Researcher: A lysine stands out on one helix of our target, a charged side chain among leucines and isoleucines. The protein is proteinase inhibitor I25, a cystatin from Nocardioides, and the binder is a 63-residue helical minibinder.

Target: MKFHRELAYEAGSAEVFAMLADPAFREKVAAAQDVVSIDVTSTPNGEGMSILNDQVQNTAGLPALAKKIAGETTQAIIREEWADATSGTYEIVAPGKPTKATGTVKLVADGGVTRHVFDLEVTVKVPLIAGKLEKLMADNIDAGMSVEHSVGVAWLKGNR

Starting binder: MTKKEIIEKIVDLWEEFVKLRGISPWKGGPIILPIGDELVKMSEKTLLEIYEEMKKIVEEEKQ

In silico complex, binder last:
């Protein structure tokens, strides 16, 4: 399933890239997303960066029956490999689960606005219901990016 | 109902429960419907039992 999202910031691309490269920003986003724990590293790589974001997410909103089936928590690993300060690859996987999102991430500057652009293919390899789960995963990714956007807007205004 | 239809109804009830609780669908944790890949491994009998229990849970939440 194809997924596209753009997060617009009233800031230059260098400032947005610096925000994305800062582990503290990633930790603040995870906290706003109610993530149980996060272990994130950001490593310079030429003009770009490598991001490894290892998260434990909760199932706290689920009914007791669903928690019994799914467990108390789930793991998500997000990898970003930025070839330079404007473009890279983006991958979300869940270890032991037949699901991933893969594609590209970009910063596109236009005047005083920088757009953080995601183009992903969401794949859930669960027989019978793959399409339904792919849509739910895409909707959840989209909701998480809206939270990231709110944190990013505040961050760029100095609320860190 | 088919196995597929039972599973789809369970997933729909789960989405309804999350919505009734006012919980944003997994903020930033998009990645798993944590029960989807387990449901497809279950027998039709077990799936029907889960379906009936999910219906009760959602109905109680509406009150």
């Amino acid at each position: 399933m194809k997924f596209h999202r753009e997060l617009a910031y009233e800031a230059g691309s260098a400032e947005v890239f610096a925000m994305l490269a800062d582990p503290a920003f990633r930790e603040k986003v995870a906290a706003a997303q109610d993530v149980v724990s996060i272990d994130v590293t950001s490593t310079p790589n030429g003009e770009g960066m490598s991001i490894l974001n290892d998260q434990v997410q909760n199932t706290a909103g689920l009914p007791a029956l669903a928690k019994k089936i799914a467990g108390e928590t789930t793991q998500a690993i997000i990898r970003e490999e930025w070839a330079d300060a404007t473009s890279g690859t983006y991958e979300i996987v869940a270890p032991g689960k037949p699901t991933k999102a893969t594609g590209t991430v970009k910063l596109v500057a236009d005047g005083g606005v920088t757009r953080h652009v995601f183009d992903l293919e969401v794949t859930v390899k669960v027989p019978l219901i793959a399409g339904k789960l792919e849509k739910l995963m895409a909707d959840n990714i989209d909701a998480g990016m809206s939270v990231e956007h709110s944190v990013g807007v505040a961050w760029l205004k100095g609320n860190r | 109902m088919t196995k597929k239809e039972i599973i789809e109804k369970i997933v729909d009830l789960w989405e309804e429960f999350v919505k009734l609780r006012g919980i944003s669908p997994w903020k930033g944790g998009p990645i798993i419907l944590p029960i989807g890949d387990e449901l497809v491994k279950m027998s039709e009998k077990t799936l029907l039992e889960i379906y009936e229990e999910m219906k009760k849970i959602v109905e109680e939440e509406k009150q």

Modeller: That lysine is target K132, which meets the binder's first helix. The second helix reaches target strands and loops, and the third lies against target P63 and L65. Every structure and outcome here is a computed prediction, untested by experiment. We compare each mutant with the parent, the best design so far.

Researcher: What happens with V to A at position 11 and D to G at position 37?

Modeller: Binder V11 rests against target K132, while D37 forms a salt bridge with target K97 and touches P98. Predicted binding is reduced, and the mutant has no reliable placement. Both changes remove side-chain bulk, and glycine may loosen the helix.

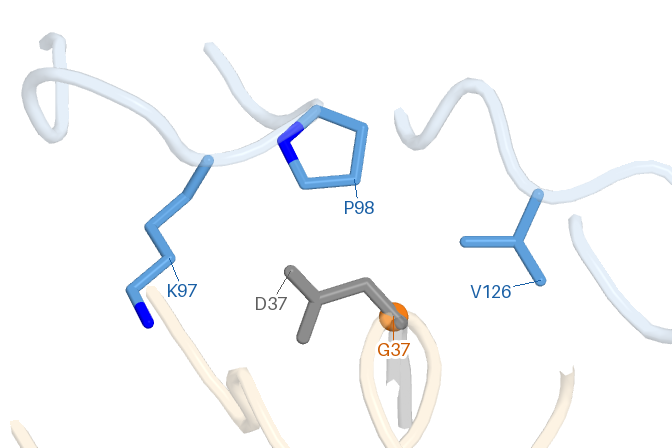
D to G at position 37 near target K97, P98 and V126, with the old side chain gray, the new orange and target residues blue. Only one of the repeated predictions is pictured each time, with dashes for its possible hydrogen bonds; the text goes by what most predictions agree on, which may be fewer bonds.

Researcher: And D to L at position 12, with P to S at position 25?

Modeller: D12 pairs with target K132, and P25 grazes target N140 and A143. The pair reduces predicted binding, leaving the pose uncertain. Losing the charge pair or proline's rigidity could be responsible.

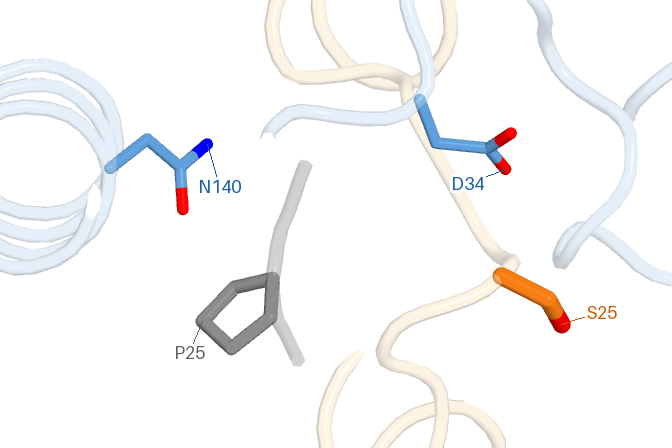
P to S at position 25, overlaid on the parent's pose near target D34 and N140.

Researcher: Take D to E at position 37 and M to V at position 42.

Modeller: D37 bridges to target K97, and M42 reaches target I69 from a loop. Predicted binding is reduced, with no trustworthy pose. Glutamate keeps the charge, while valine may be too short for I69, but their effects cannot be separated.

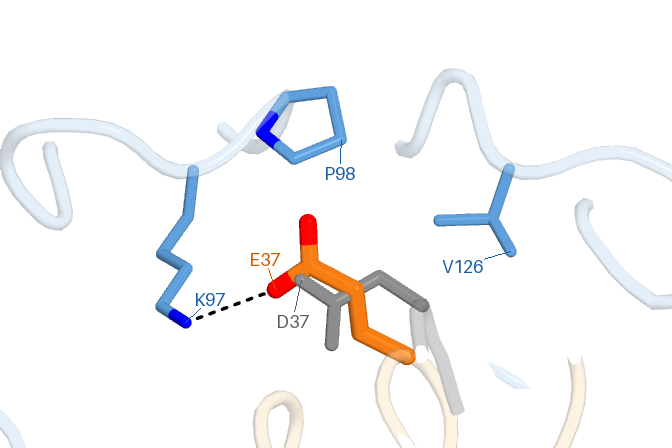
D to E at position 37, beside target K97, P98 and V126.

Researcher: What about K to D at position 4 and I to L at position 35?

Modeller: K4 lies against target L128, and I35 against target I69 and A70. Here predicted binding is reduced, and the placement is unclear. Aspartate lacks lysine's long carbon chain, and leucine branches differently from isoleucine, so either might fit less well.

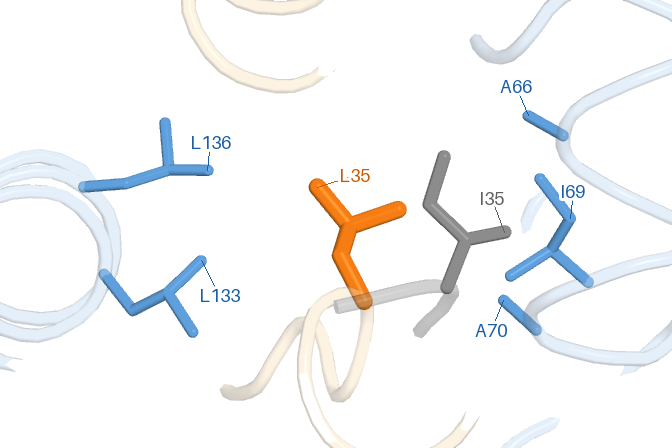
I to L at position 35, near target A66, I69 and A70.

Researcher: Suppose we make K to F at position 4 and E to K at position 15.

Modeller: K4 contacts target L128, and E15 contacts target L136. The result is reduced predicted binding and no dependable pose. One possibility is that the new lysine is repelled by target K132.

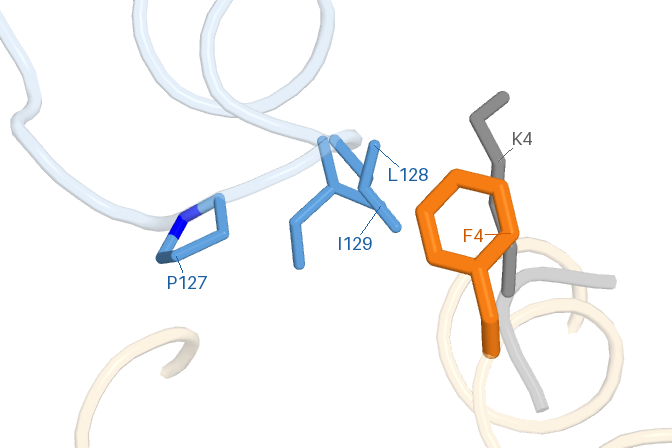
K to F at position 4, beside target P127, L128 and I129.

Researcher: How about W to Q at position 26 and I to E at position 32?

Modeller: W26 leans on target N140, while I32 has no consistent partner. Predicted binding is essentially unchanged, so the parent stays. Q26 only brushes the target, but E32 hydrogen-bonds to target T99 and touches L133, L136 and M137. Gains and losses may cancel.

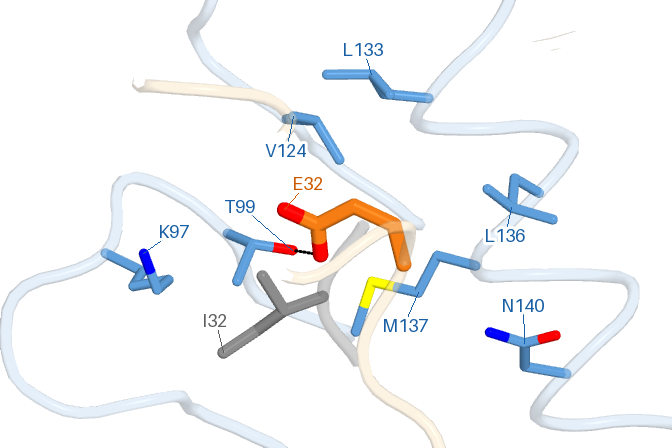
I to E at position 32, among target T99, L133, L136 and M137.

Researcher: And P to V at position 25, with K to R at position 27?

Modeller: P25 skims target N140 and A143, and K27 skims target Q33. Predicted binding is reduced, without a settled pose. Such light contacts explain little, though proline may help shape the start of the second helix.

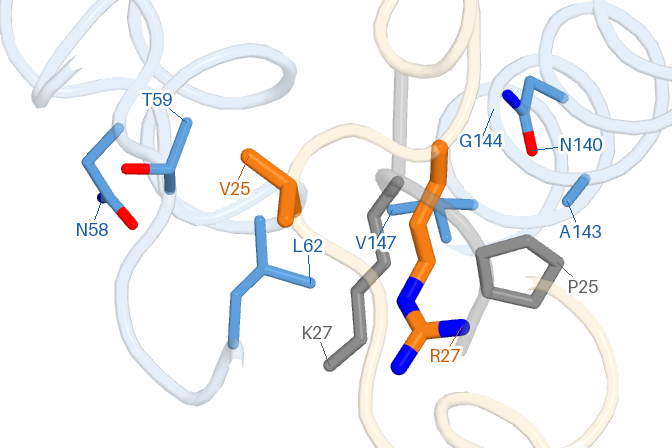
K to R at position 27 and P to V at position 25, near target N58, N140 and A143.

Researcher: What of R to K at position 21 and S to N at position 24?

Modeller: Neither original residue holds a steady contact. This leaves predicted binding about the same, and we keep the parent. The replacements find no regular partners either, which probably explains the indifference.

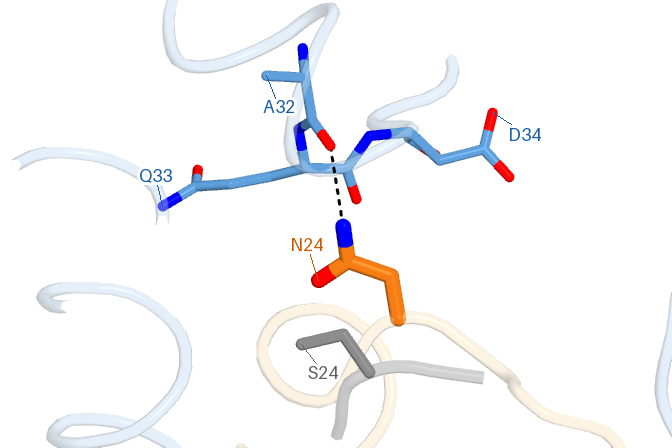
S to N at position 24 near target Q33 and D34, with the parent overlaid on the mutant's pose.

Researcher: Consider I to F at position 23 and I to W at position 57.

Modeller: I23 touches target G61, and I57 touches target P63. Predicted binding is reduced, and the binder cannot be placed with confidence. Large rings may crowd this target loop.

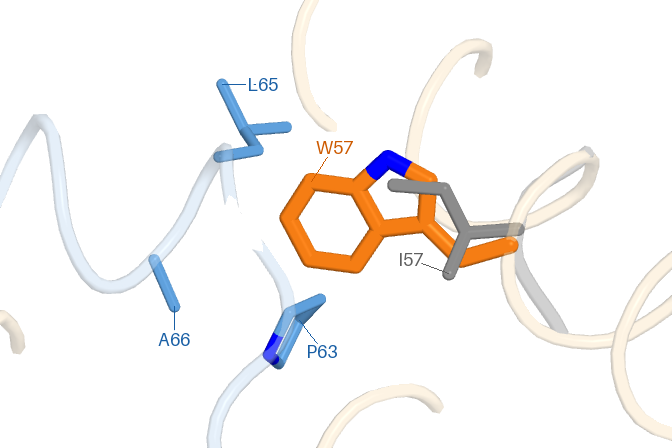
I to W at position 57, overlaid on the parent's pose beside target P63, L65 and A66.

Researcher: What about I to L at position 31 and I to V at position 32?

Modeller: I31 nestles among target A76, I92, A94 and M137, whereas I32 lacks a stable contact. Predicted binding holds roughly level, and the parent remains. L31 loses that hydrophobic patch, while V32 meets target T99 and binder E15 pairs with target K132, perhaps compensating.

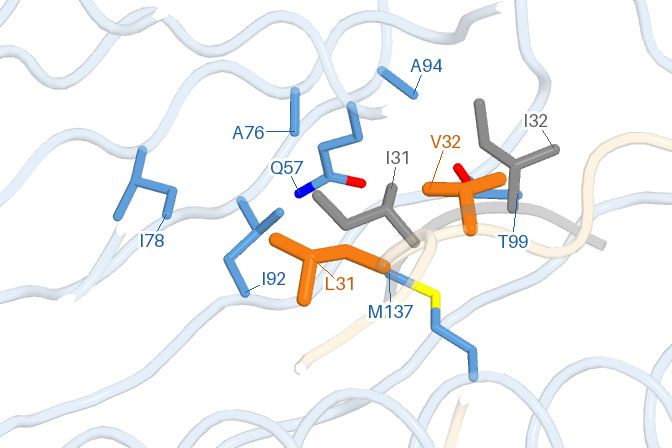
I to L at position 31 and I to V at position 32, near target A76, I92, T99 and M137.

Researcher: And D to E at position 12, with I to N at position 32?

Modeller: D12 bridges to target K132, and I32 has no lasting partner. These changes reduce predicted binding and leave the pose in doubt. The salt bridge may need aspartate's exact length, or asparagine may weaken the second helix.

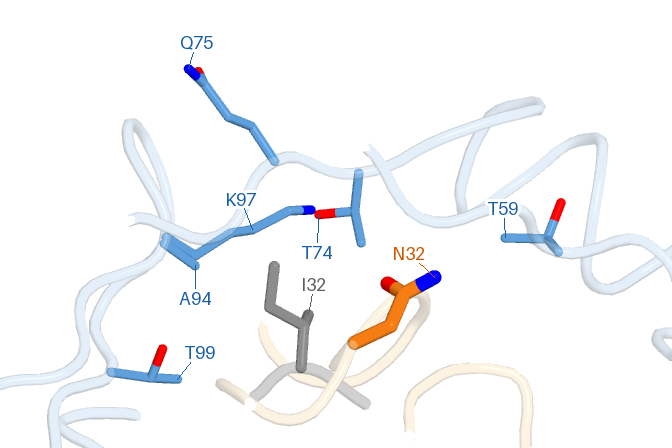
I to N at position 32, near target T74, K97 and T99.

Researcher: Take G to L at position 29 and D to E at position 37.

Modeller: G29 lightly contacts target Q57 and N140, while D37 engages target K97 and P98. Predicted binding is improved, and this becomes the parent. The pose shifts, with L29 settling against target M137, N140 and I141. E37 keeps P98 but lacks the salt bridge in this model, and binder R21 hydrogen-bonds to target G61's backbone. Leucine covering hydrophobic surface is a plausible cause, though it is never tested alone.

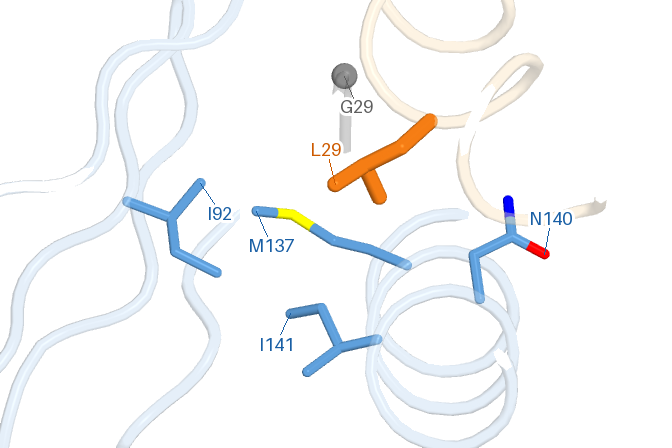
G to L at position 29 near target M137, N140 and I141, with the earlier binder overlaid on the mutant's pose.

Researcher: From there, what about W to Y at position 26 and I to T at position 35?

Modeller: W26 now hydrogen-bonds to target Q33 and Q55 and fits against I78, I141 and G144. I35 touches target A66 and I69. Predicted binding is sharply reduced, with no credible pose. Both replacements offer less hydrophobic surface. Glutamine's earlier tolerance at position 26 may reflect the old pose, where tryptophan did less.

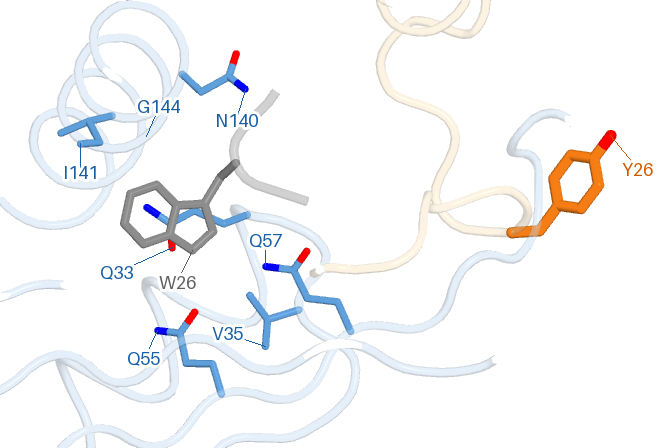
W to Y at position 26, overlaid on the parent's pose among target Q33, Q55, I141 and G144.

Researcher: And K to R at position 4, with K to E at position 27?

Modeller: K4 meets target L128. K27 lies along target Q57 and hydrogen-bonds to N58 and the A60 backbone. There is a large reduction in predicted binding. R4 keeps L128, but E27 holds only Q57. Glutamate cannot donate lysine's hydrogen bonds and may be repelled by target D34, making it the likelier cause.

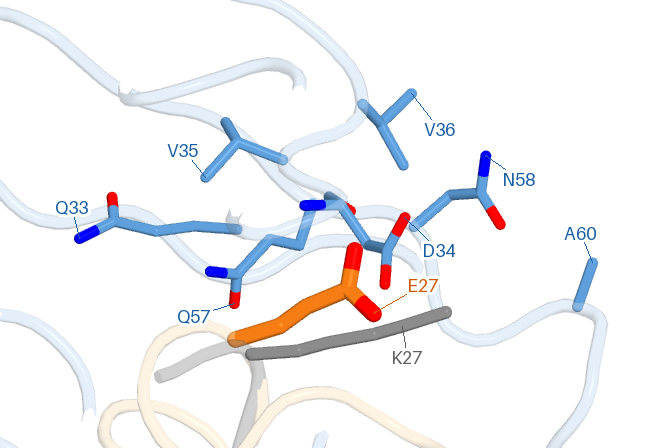
K to E at position 27, near target D34, Q57, N58 and A60.

Researcher: How about K to R at position 27 and G to A at position 28?

Modeller: K27 has those same partners, and G28 grazes target N140. The pair improves predicted binding and is carried forward. R27 keeps the hydrogen bonds and adds a salt bridge with target D34. A28 has no steady contact but may stabilize the helix. Arginine's earlier showing came in a different parent and without P25, so context probably matters.

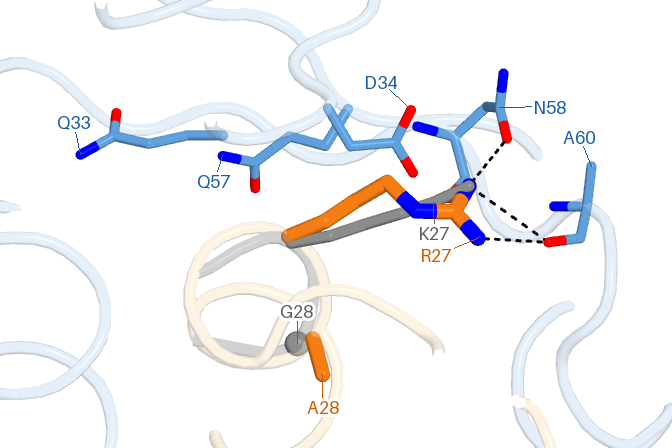
K to R at position 27 and G to A at position 28, near target D34, Q57, N58 and A60.

Researcher: What does P to F at position 30 do?

Modeller: P30 rests on target Q57. With this single change, predicted binding is improved, giving a new parent. F30 keeps Q57, reaches target A76 and I92, and makes a backbone hydrogen bond to T74. The ring likely covers the patch I31 vacated when the pose shifted, and unlike proline, phenylalanine has a backbone NH to donate.

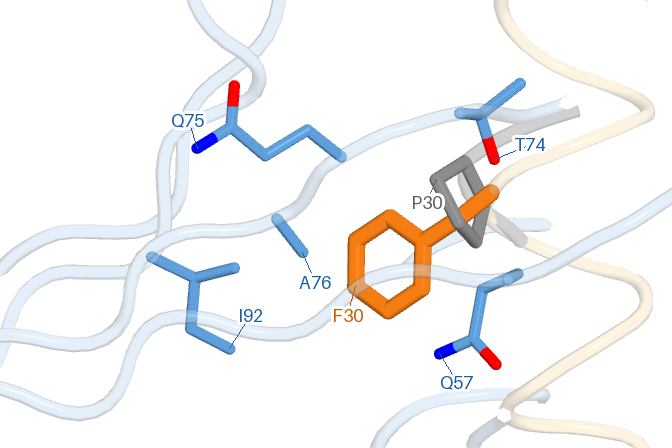
P to F at position 30, beside target Q57, T74, A76 and I92.

Researcher: And P to I at position 25, with R to Y at position 27?

Modeller: P25 touches target N140 and A143, while R27 engages target D34, Q57, N58 and A60. Predicted binding is greatly reduced. I25 retains only A143, and Y27 has no consistent contact. Losing arginine's polar network probably hurts, though every mutant replacing P25 also fares worse.

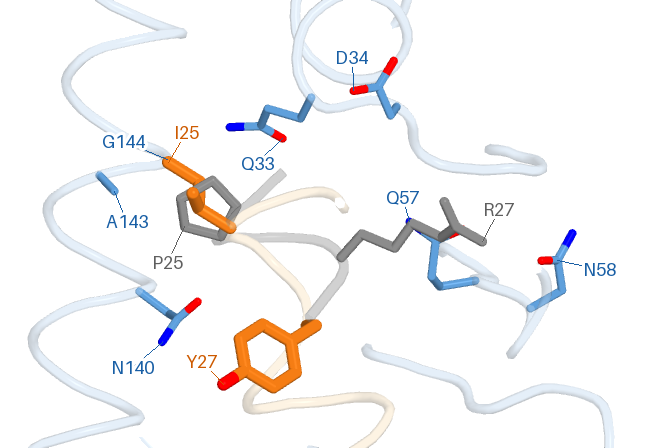
R to Y at position 27 and P to I at position 25, near target D34, N58, N140 and A143.

Researcher: What about I to E at position 23 and E to T at position 37?

Modeller: I23 contacts target L62. In this parent, E37 bridges to target K97 and touches P98. Predicted binding is improved, and we keep both changes. E23 only brushes L62, while T37 fits against P98 and target V126, which may suit its compact, branched shape. Binder S24 gains target Q33 and D34, but R27 loses its salt bridge, so the contacts explain the gain only partly.

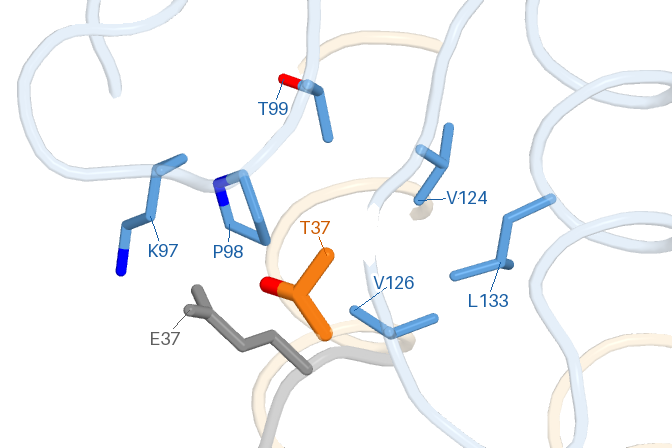
E to T at position 37, near target K97, P98 and V126.

Researcher: Which design is best overall?

Modeller: That last mutant, with greatly improved predicted binding over the start and a confidently modelled interface. It carries E23, R27, A28, L29, F30 and T37.

Final binder: MTKKEIIEKIVDLWEEFVKLRGESPWRALFIILPIGTELVKMSEKTLLEIYEEMKKIVEEEKQ

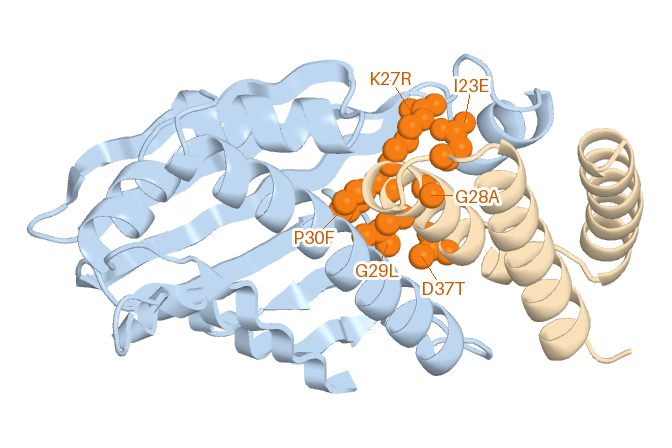
The final complex, with the target pale blue, the binder pale orange and side chains differing from the start as orange spheres.

Researcher: So what does this target want?

Modeller: The predictions favor hydrophobic bulk along the binder's second helix: W26 against target I78 and I141, L29 against M137, F30 against A76 and I92, and I35 against A66 and I69. Position 27 suits a long, positive hydrogen-bond donor near target D34 and the backbone of N58 and A60. Position 37 needs no charge, with threonine fitting against target P98 and V126. On the flanks, binder D12 pairs with target K132, and the third helix covers target L65.

They disfavor glutamate or tyrosine at position 27, replacing P25 or D12, and making positions 26 and 35 smaller and more polar together. Those warnings come from paired changes, so the blame on any one residue remains an inference.